# Design review of a minibinder against a winged helix-turn-helix regulator

The target is a winged helix-turn-helix transcriptional regulator from Bacillota.

Target sequence: MNLTDIFKMLTDDTRIRLLNILSENQLCVCEVQAVLDISQTNASKHLNKLKAAGLITDEKKSQWSYYYLNDSFWEKNQYLYQYLKEQWHTEDRYINDQKNLKEYISKNIDCTFILK

Starting binder sequence: MSEEDLEDLRELLKGMLEILRLEEARLARARLRANGSGGDSEEARRKIEQFEGLREEFRRMAREAVEELRRARQ

Computed backbone of the complex, before any changes:
Amino acid sequence: MNLTDIFKMLTDDTRIRLLNILSENQLCVCEVQAVLDISQTNASKHLNKLKAAGLITDEKKSQWSYYYLNDSFWEKNQYLYQYLKEQWHTEDRYINDQKNLKEYISKNIDCTFILK
Amino acid sequence: MSEEDLEDLRELLKGMLEILRLEEARLARARLRANGSGGDSEEARRKIEQFEGLREEFRRMAREAVEELRRARQ
Repeated sequence: MNLTDIFKMLTDDTRIRLLNILSENQLCVCEVQAVLDISQTNASKHLNKLKAAGLITDEKKSQWSYYYLNDSFWEKNQYLYQYLKEQWHTEDRYINDQKNLKEYISKNIDCTFILK
Repeated sequence: MSEEDLEDLRELLKGMLEILRLEEARLARARLRANGSGGDSEEARRKIEQFEGLREEFRRMAREAVEELRRARQ
């Protein structure tokens, strides 16, 4: 775990948006791409950086990796997590991302449909 | 340690301090509401806990970052 990398993660808006939508969900890269409306390359880059820094982890299910928050990090940093939750619940950007996530989930679309 | 690593640490410490200043302002407002509302101070107490907890987490992170850079120098 590289603490310098952890510190850099928290200065990037896209990575904060990723943490928001992963906070109660497991998502593959295609789902992240669809919900945040970013390129696959951009989504993969940020997911890999968050994973390398220890803020998220992944689990391989069939042919897809599904990403989610790394519990050991956030349990040790519960007040930082609470701070982020307050921002996610009050800032329009993050509220809209959660709305888009809920709409995405309600449609039951999997990664094969997103990729086409 | 490299100058780039030192600059990254400085940038993070600035970010941590800004977050703490914002939370301190929120705590001050919560204290004023508790004093003037006639209700209990539970919100103010919760905000104190949030501020102190966050500050301790940042202190721990800062200590670990400095120690990591010290080891990398060896």

All structures and outcomes here come from computed predictions of the interface, not from measurements of affinity.

## Binder helix 2 and the target surface around Y79 and F7

Round 1 makes the substitution G53H in the starting design, the first template, and predicted binding is greatly reduced. G53, on binder helix 2, only grazes target Y79, and the histidine variant cannot be placed reliably on the target. Glycine may leave room for the tyrosine ring that an imidazole takes away.

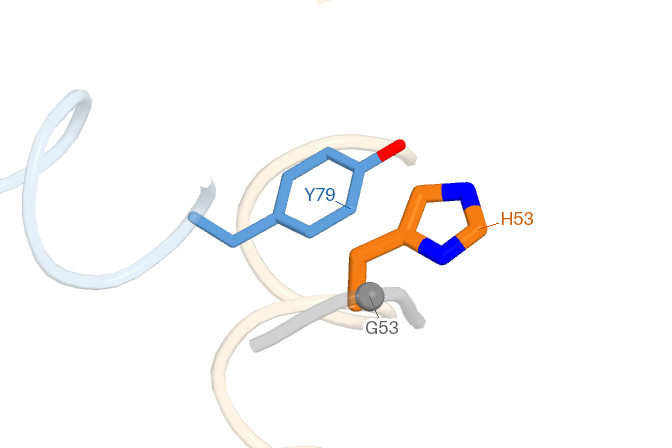
G53H beside target Y79, with the old residue in gray, the new one in orange and target residues in blue, as in all close-ups. Dashes in these pictures mark polar contacts in a single prediction; only those that persist from model to model count as bonds in the text.

In round 2, E57R is strongly disfavored by the calculation. Binder E57 lies against target N77 and Y79 and hydrogen bonds to the backbone of Q78, Y79 and L80. These residues begin a helix, where exposed amide groups suit a negative carboxylate. Arginine yields no dependable complex, probably because it reverses the charge and cannot accept those bonds.

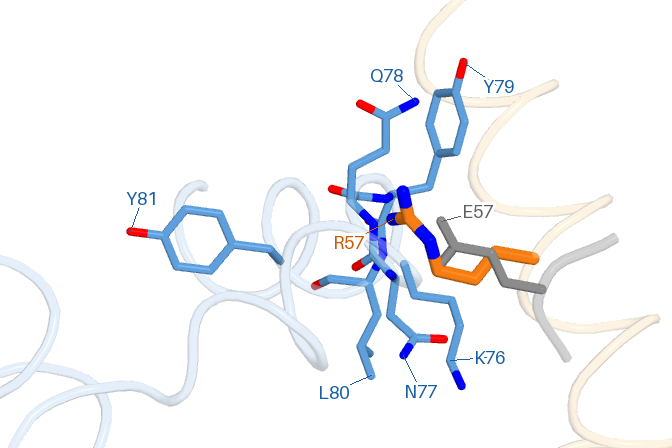
E57R laid onto the template's pose, with target residues K76 through Y81.

Round 3 tries F58L, which gives a poorer predicted binder. Binder F58 rests on target L80, whereas leucine meets target F7. The binder's N-terminal end gains contacts with target T4 and K8, but binder I19 and E23 lose target Y83. The aromatic ring may help seat both helices along their length.

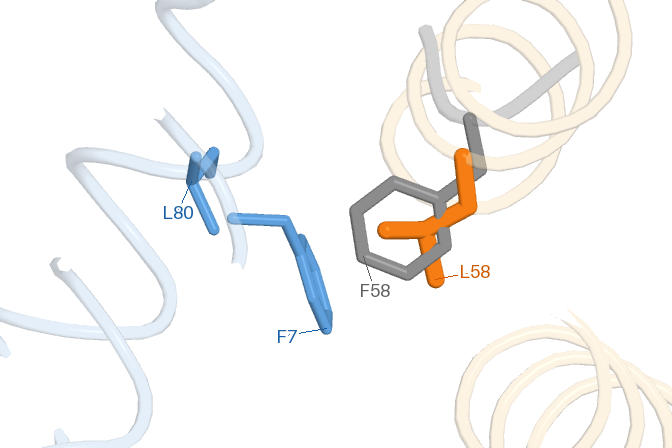
F58L with target F7 and L80.

With M61H in round 4, predicted binding falls sharply. Binder M61 spans target F7 and N77, and the variant has no well-defined binding mode. A flexible, nonpolar methionine plausibly fits beside the phenyl ring better than a more rigid, polar histidine.

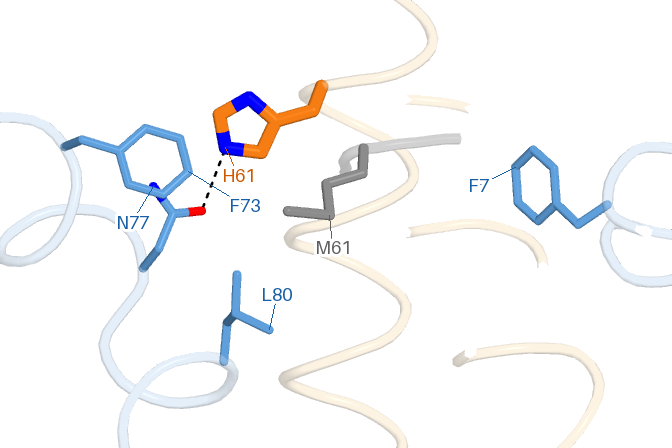
M61H among target F7, F73, N77 and L80.

Round 5 introduces E49W, and the calculation disfavors it. Binder E49 both touches and hydrogen bonds to target Y79, while tryptophan only brushes it. Although binder I19 gains target F7, the large ring seems to give up a polar interaction without finding a surface to cover.

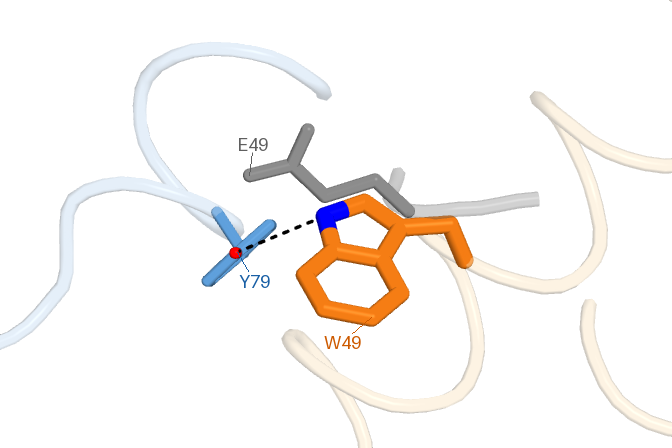
E49W next to target Y79.

Round 6 combines L12I, L54F and E68R, producing a much poorer predicted binder. In the template, L12 on helix 1 meets target F7, L54 sits against target Y79 and L80, and E68 bonds to the backbone of target L3. The variant's placement is uncertain, and the loss cannot be assigned to any one substitution.

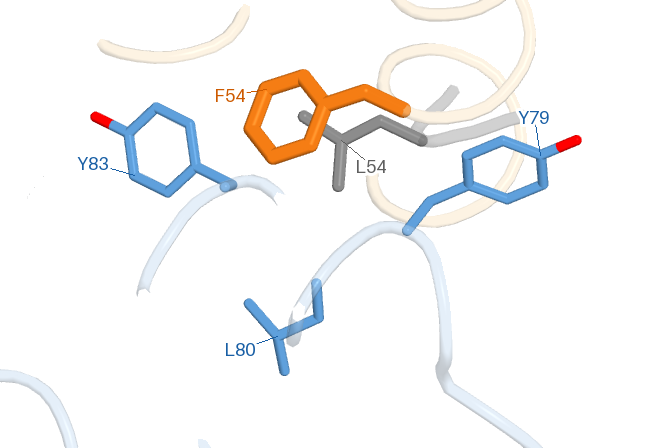
L54F with target Y79, L80 and Y83.

E57D, in round 7, reduces predicted binding. Aspartate keeps the contacts with target N77 and Y79 and the backbone bonds to Y79 and L80, but loses the bond to Q78. New contacts from binder L54 to target Y83 and binder E64 to target K76 do not compensate. Since the charge is conserved, glutamate's extra reach appears to matter.

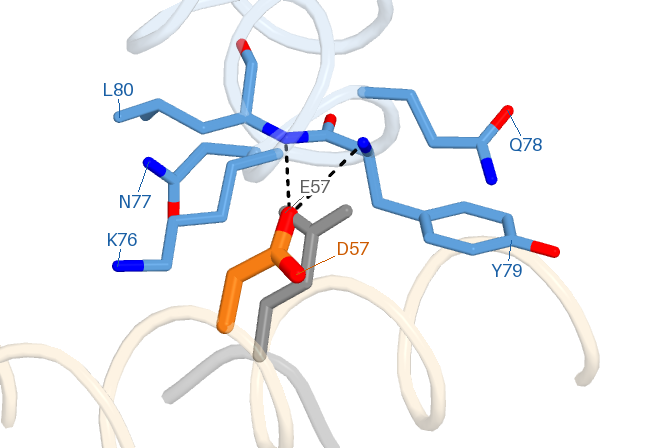
E57D facing target residues K76 through L80.

## Binder helix 1 and target Y83

Round 8 brings together L12Y, I19M and E57N, and predicted binding is greatly reduced. Binder L12 and I19 originally cover target F7 and Y83, respectively, while E57 caps the target helix starting at Q78. No reliable arrangement emerges. A shorter, neutral residue at 57 is a reasonable suspect, but this round does not isolate it.

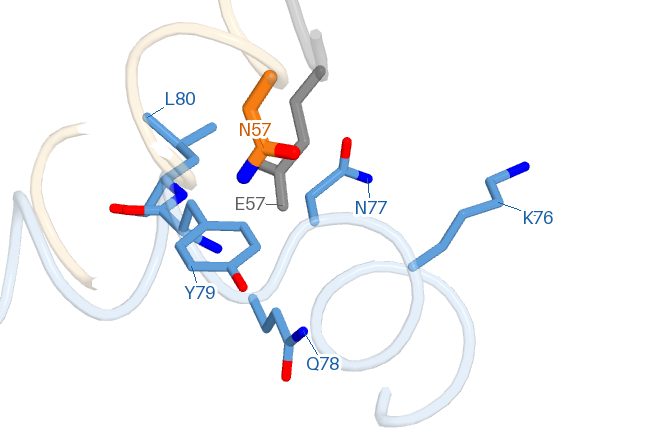
E57N laid onto the template's pose, beside target residues K76 through L80.

Round 9 tests I19M alone, and it is strongly disfavored. Isoleucine contacts target Y83, whereas the methionine variant finds no convincing position on the target. This substitution could therefore account for round 8 by itself. Both side chains are hydrophobic, so the site may depend on isoleucine's compact, branched shape.

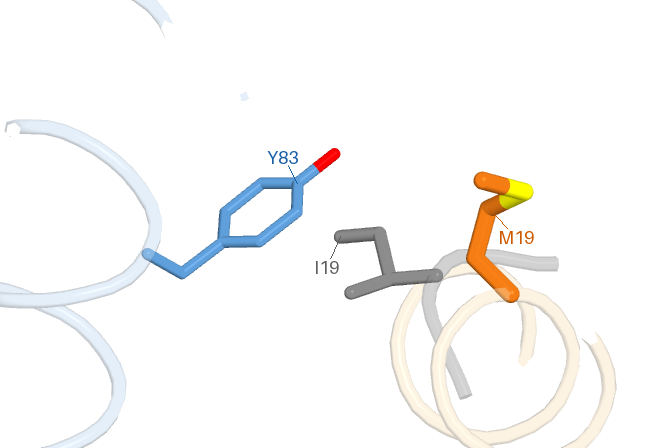
I19M laid onto the template's pose, with target Y83.

## The target's N-terminal segment and the Y79 flank

In round 10, E68Q improves predicted binding. Near the end of binder helix 2, E68 hydrogen bonds to the backbone of target L3. Glutamine keeps that bond, adds one to the backbone of target M1 and settles against L3, while binder I19 gains target F7. An amide can both donate and accept hydrogen bonds, which probably suits this exposed backbone. The variant becomes the template.

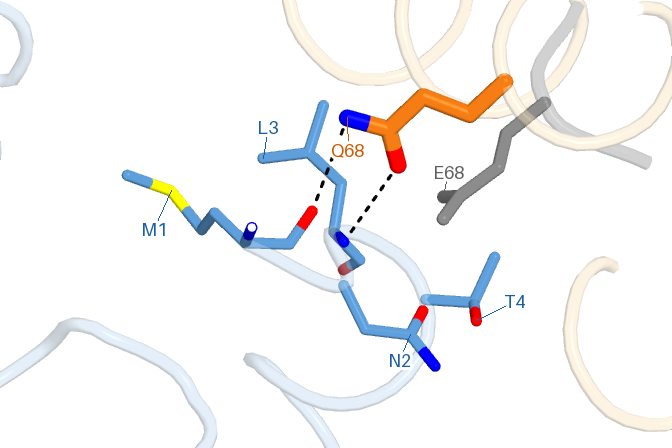
E68Q with target M1, N2, L3 and T4.

Round 11 adds G15V and yields a poorer predicted binder. G15, on binder helix 1, makes only glancing contact with target F7. Valine instead skims target L10 and T11, and binder I19 loses F7. The added bulk seems to disturb a neighbor without making a firm contact of its own.

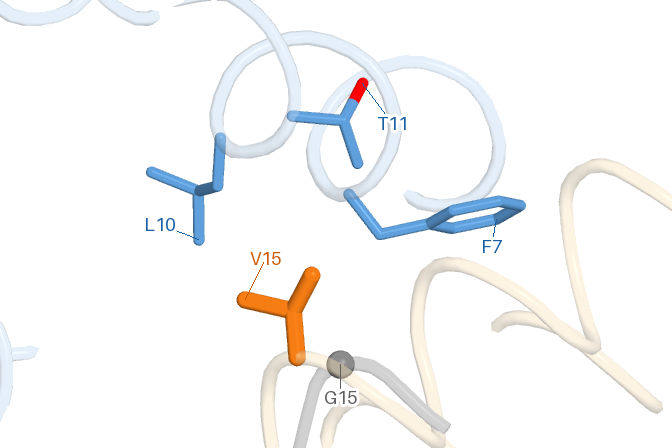
G15V near target F7, L10 and T11.

Q50F follows in round 12 and is heavily disfavored by the calculation. In this template, binder Q50 lies along target Y79 and hydrogen bonds to its backbone. A phenyl ring cannot make that bond, which may be why the variant gives no trustworthy complex.

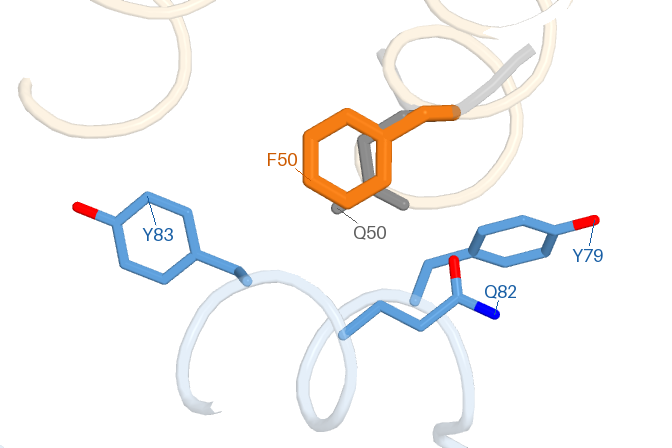
Q50F with target Y79, Q82 and Y83.

Round 13 makes A72R, and the result is a better predicted binder. A72, near the binder's C terminus, has no consistent target contact, and arginine only just reaches target N2. Binder A65 gains contact with target L3, while Q68 stops resting against L3 and binder R26 loses a hydrogen bond to target Q87. These mixed shifts do not clearly explain the gain. The template now carries E68Q and A72R.

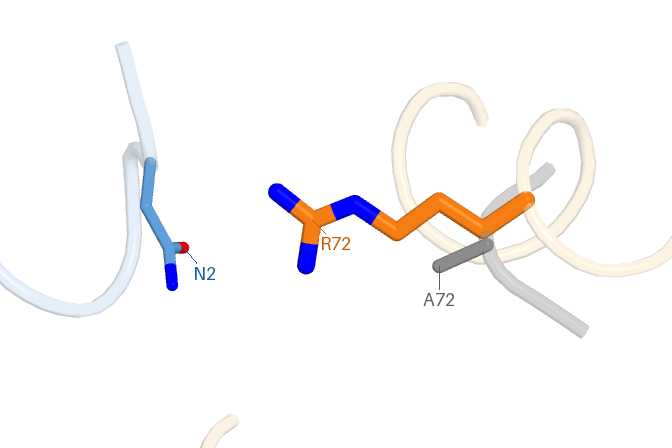
A72R near target N2.

## The patch around target L3, T4 and F7

Round 14 applies Q50N, M61Y and A65W, and predicted binding drops steeply. The shorter N50 loses the backbone bond to target Y79. Y61 keeps target F7 and adds L3 and a hydrogen bond to N77, while W65 meets target T4 in place of L3. Elsewhere, binder L54 gains target Y83, but binder L12, I19 and K47 lose target T4, F7 and E86, respectively. The large rings may shift the binder, though their effect cannot be separated from that of Q50N.

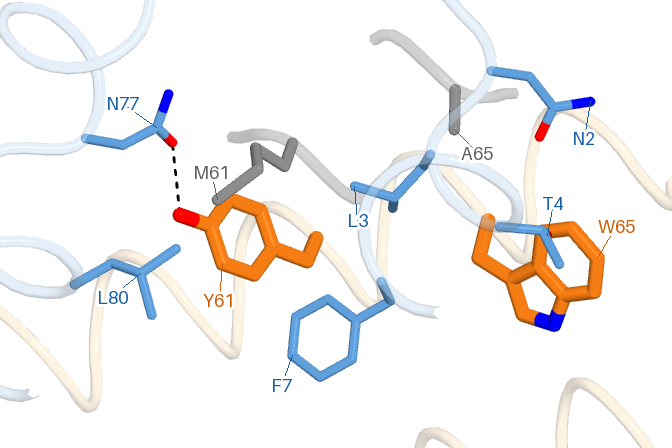
M61Y and A65W with target N2, L3, T4, F7, N77 and L80.

Round 15 tries G15V on the current template, where it is strongly disfavored. Valine now makes full contact with target F7, and binder R26 regains its bond to target Q87, but binder I19 again loses F7. The valine may simply displace a neighbor from the ring, although the contacts do not explain the size of the penalty.

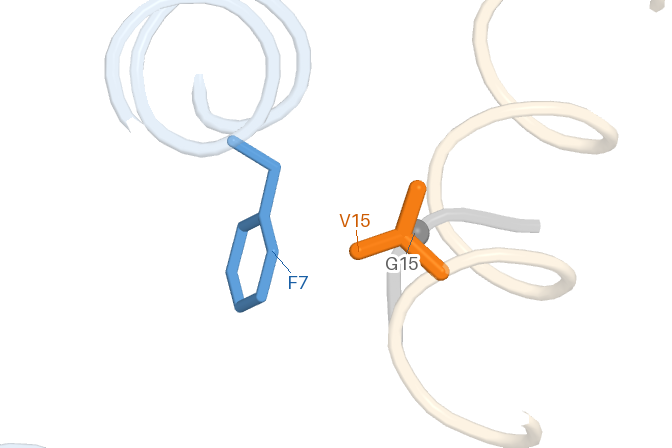
G15V beside target F7.

In round 16, L12Y, K47R and M61H together give a far poorer predicted binder. In the template, L12 touches target T4 and F7, M61 also touches F7, and K47 forms a salt bridge with target E86. The variant cannot be positioned with confidence. M61H had this effect alone on the starting design, so it is a likely contributor, and a bulky tyrosine could crowd the same patch.

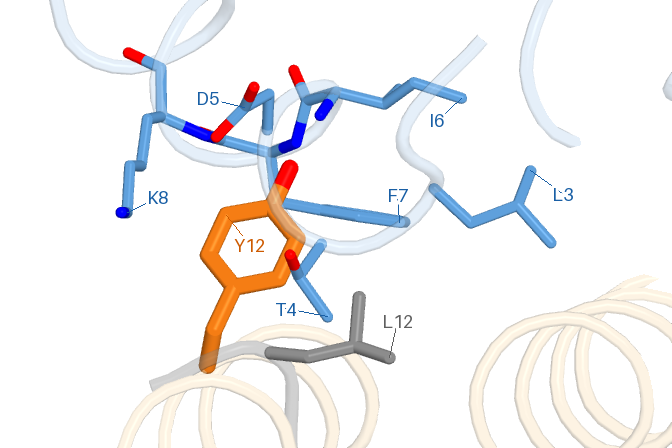
L12Y laid onto the template's pose, with target residues L3 through K8.

Round 17 combines L12M, G15V and S41E, and the calculation favors the set. M12 keeps target T4 and F7 and extends to L3, and V15 sits against F7, which glycine hardly reached. Binder position 41 makes no lasting target contact as either residue. Binder M61 and Q68 gain target L3 and binder R26 bonds to target Q87, while I19 again leaves F7.

Because G15V alone is strongly disfavored on the same template, its companions must change the balance. Flexible methionine may accommodate the valine, or glutamate may stabilize helix 2, but neither is tested alone. All three substitutions enter the template.

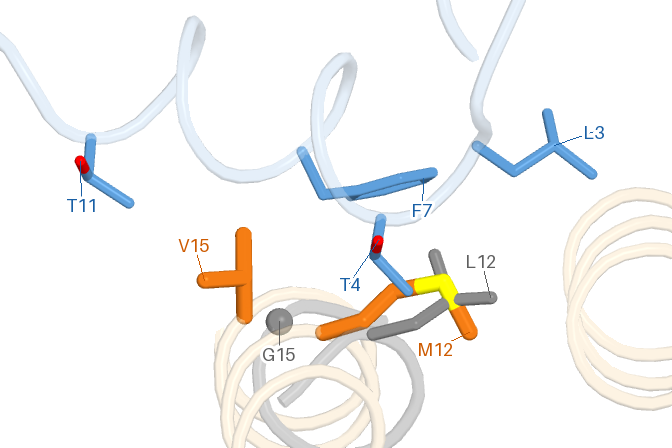
L12M and G15V with target L3, T4, F7 and T11.

## The target helix from Y79 to E86

Round 18 places Q50F in this template, and predicted binding is greatly reduced. The ring contacts target Y79, Q82 and Y83 but gives up glutamine's backbone bond to Y79. Binder L54 also loses target L80, and target E86 loses its salt bridge with binder K47 and its packing with binder R26. Phenylalanine appears to win local contact at the expense of the surrounding fit.

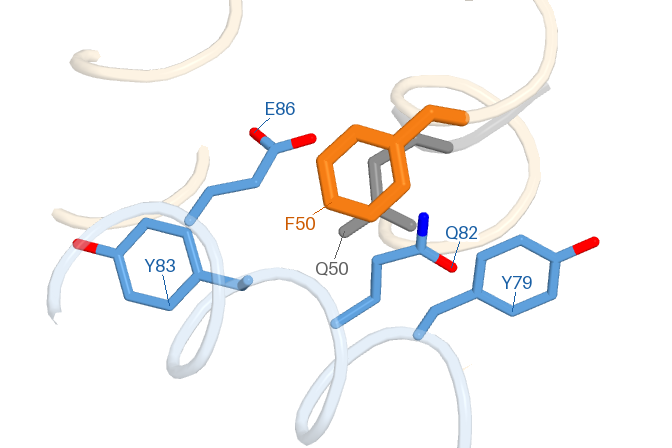
Q50F among target Y79, Q82, Y83 and E86.

With K47R in round 19, predicted binding is essentially unchanged. Either side chain forms a salt bridge with target E86. Binder E49 gains a hydrogen bond to target Y79, while binder R26 loses its own bridge to E86, suggesting a roughly even exchange. The template keeps lysine.

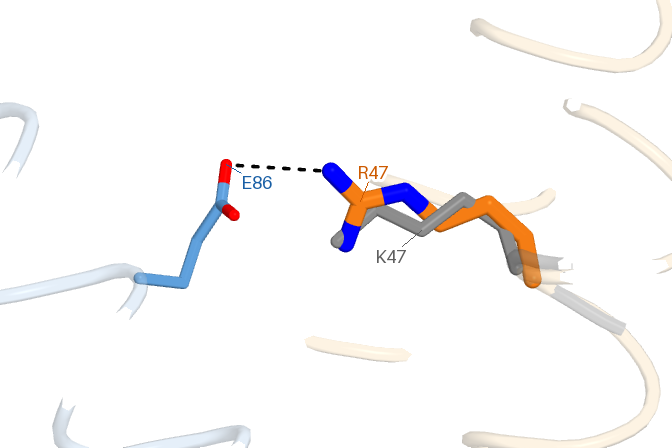
K47R facing target E86.

## The interface as a whole

The best design is the template from round 17, carrying L12M, G15V, S41E, E68Q and A72R. It is a far better predicted binder than the starting design, and its interface is modelled with confidence.

Final binder sequence: MSEEDLEDLREMLKVMLEILRLEEARLARARLRANGSGGDEEEARRKIEQFEGLREEFRRMAREAVEQLRRRRQ

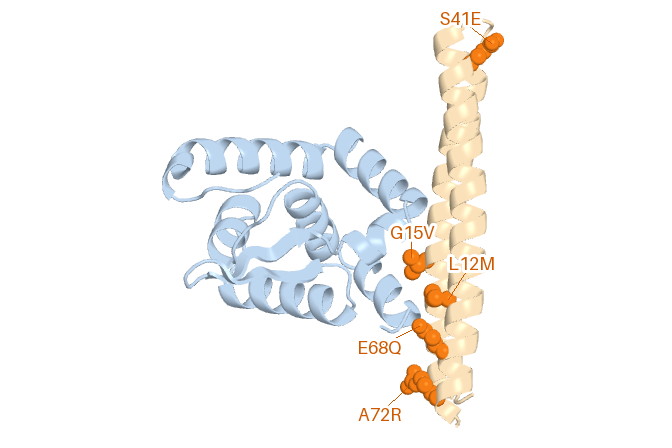
The final complex, with the target in pale blue, the binder in pale orange and side chains that differ from the start as orange spheres.

The predictions favor closely fitted nonpolar side chains over the target's hydrophobic surface. Binder M12, V15, M16, M61 and A65 cover the region around target L3 and F7, with binder F58 bridging F7 and L80. Binder L54 meets target Y79 and L80, and binder I19 and L22 meet target Y83. Shape seems to matter as much as hydrophobicity: isoleucine is preferred to methionine at 19, and phenylalanine to leucine at 58. Valine at 15 is favored only in the company of L12M and S41E.

They also favor polar side chains that reach the target's backbone: glutamate at 57 for Q78 through L80, glutamine at 50 for Y79, and glutamine at 68 for M1 and L3. At the edges, binder D8 pairs with target K8, and binder R26 and K47 with target E86, with lysine and arginine about equal at 47. Arginine is favored at 72 despite minimal contact.

The calculations argue against reversing the charge or shortening the side chain at 57, against histidine at 53 or 61, and against tryptophan at 49 or phenylalanine at 50. Larger rings can touch more of this target and still reduce predicted binding, so the favored designs are those that preserve the backbone hydrogen bonds and the close fit around them.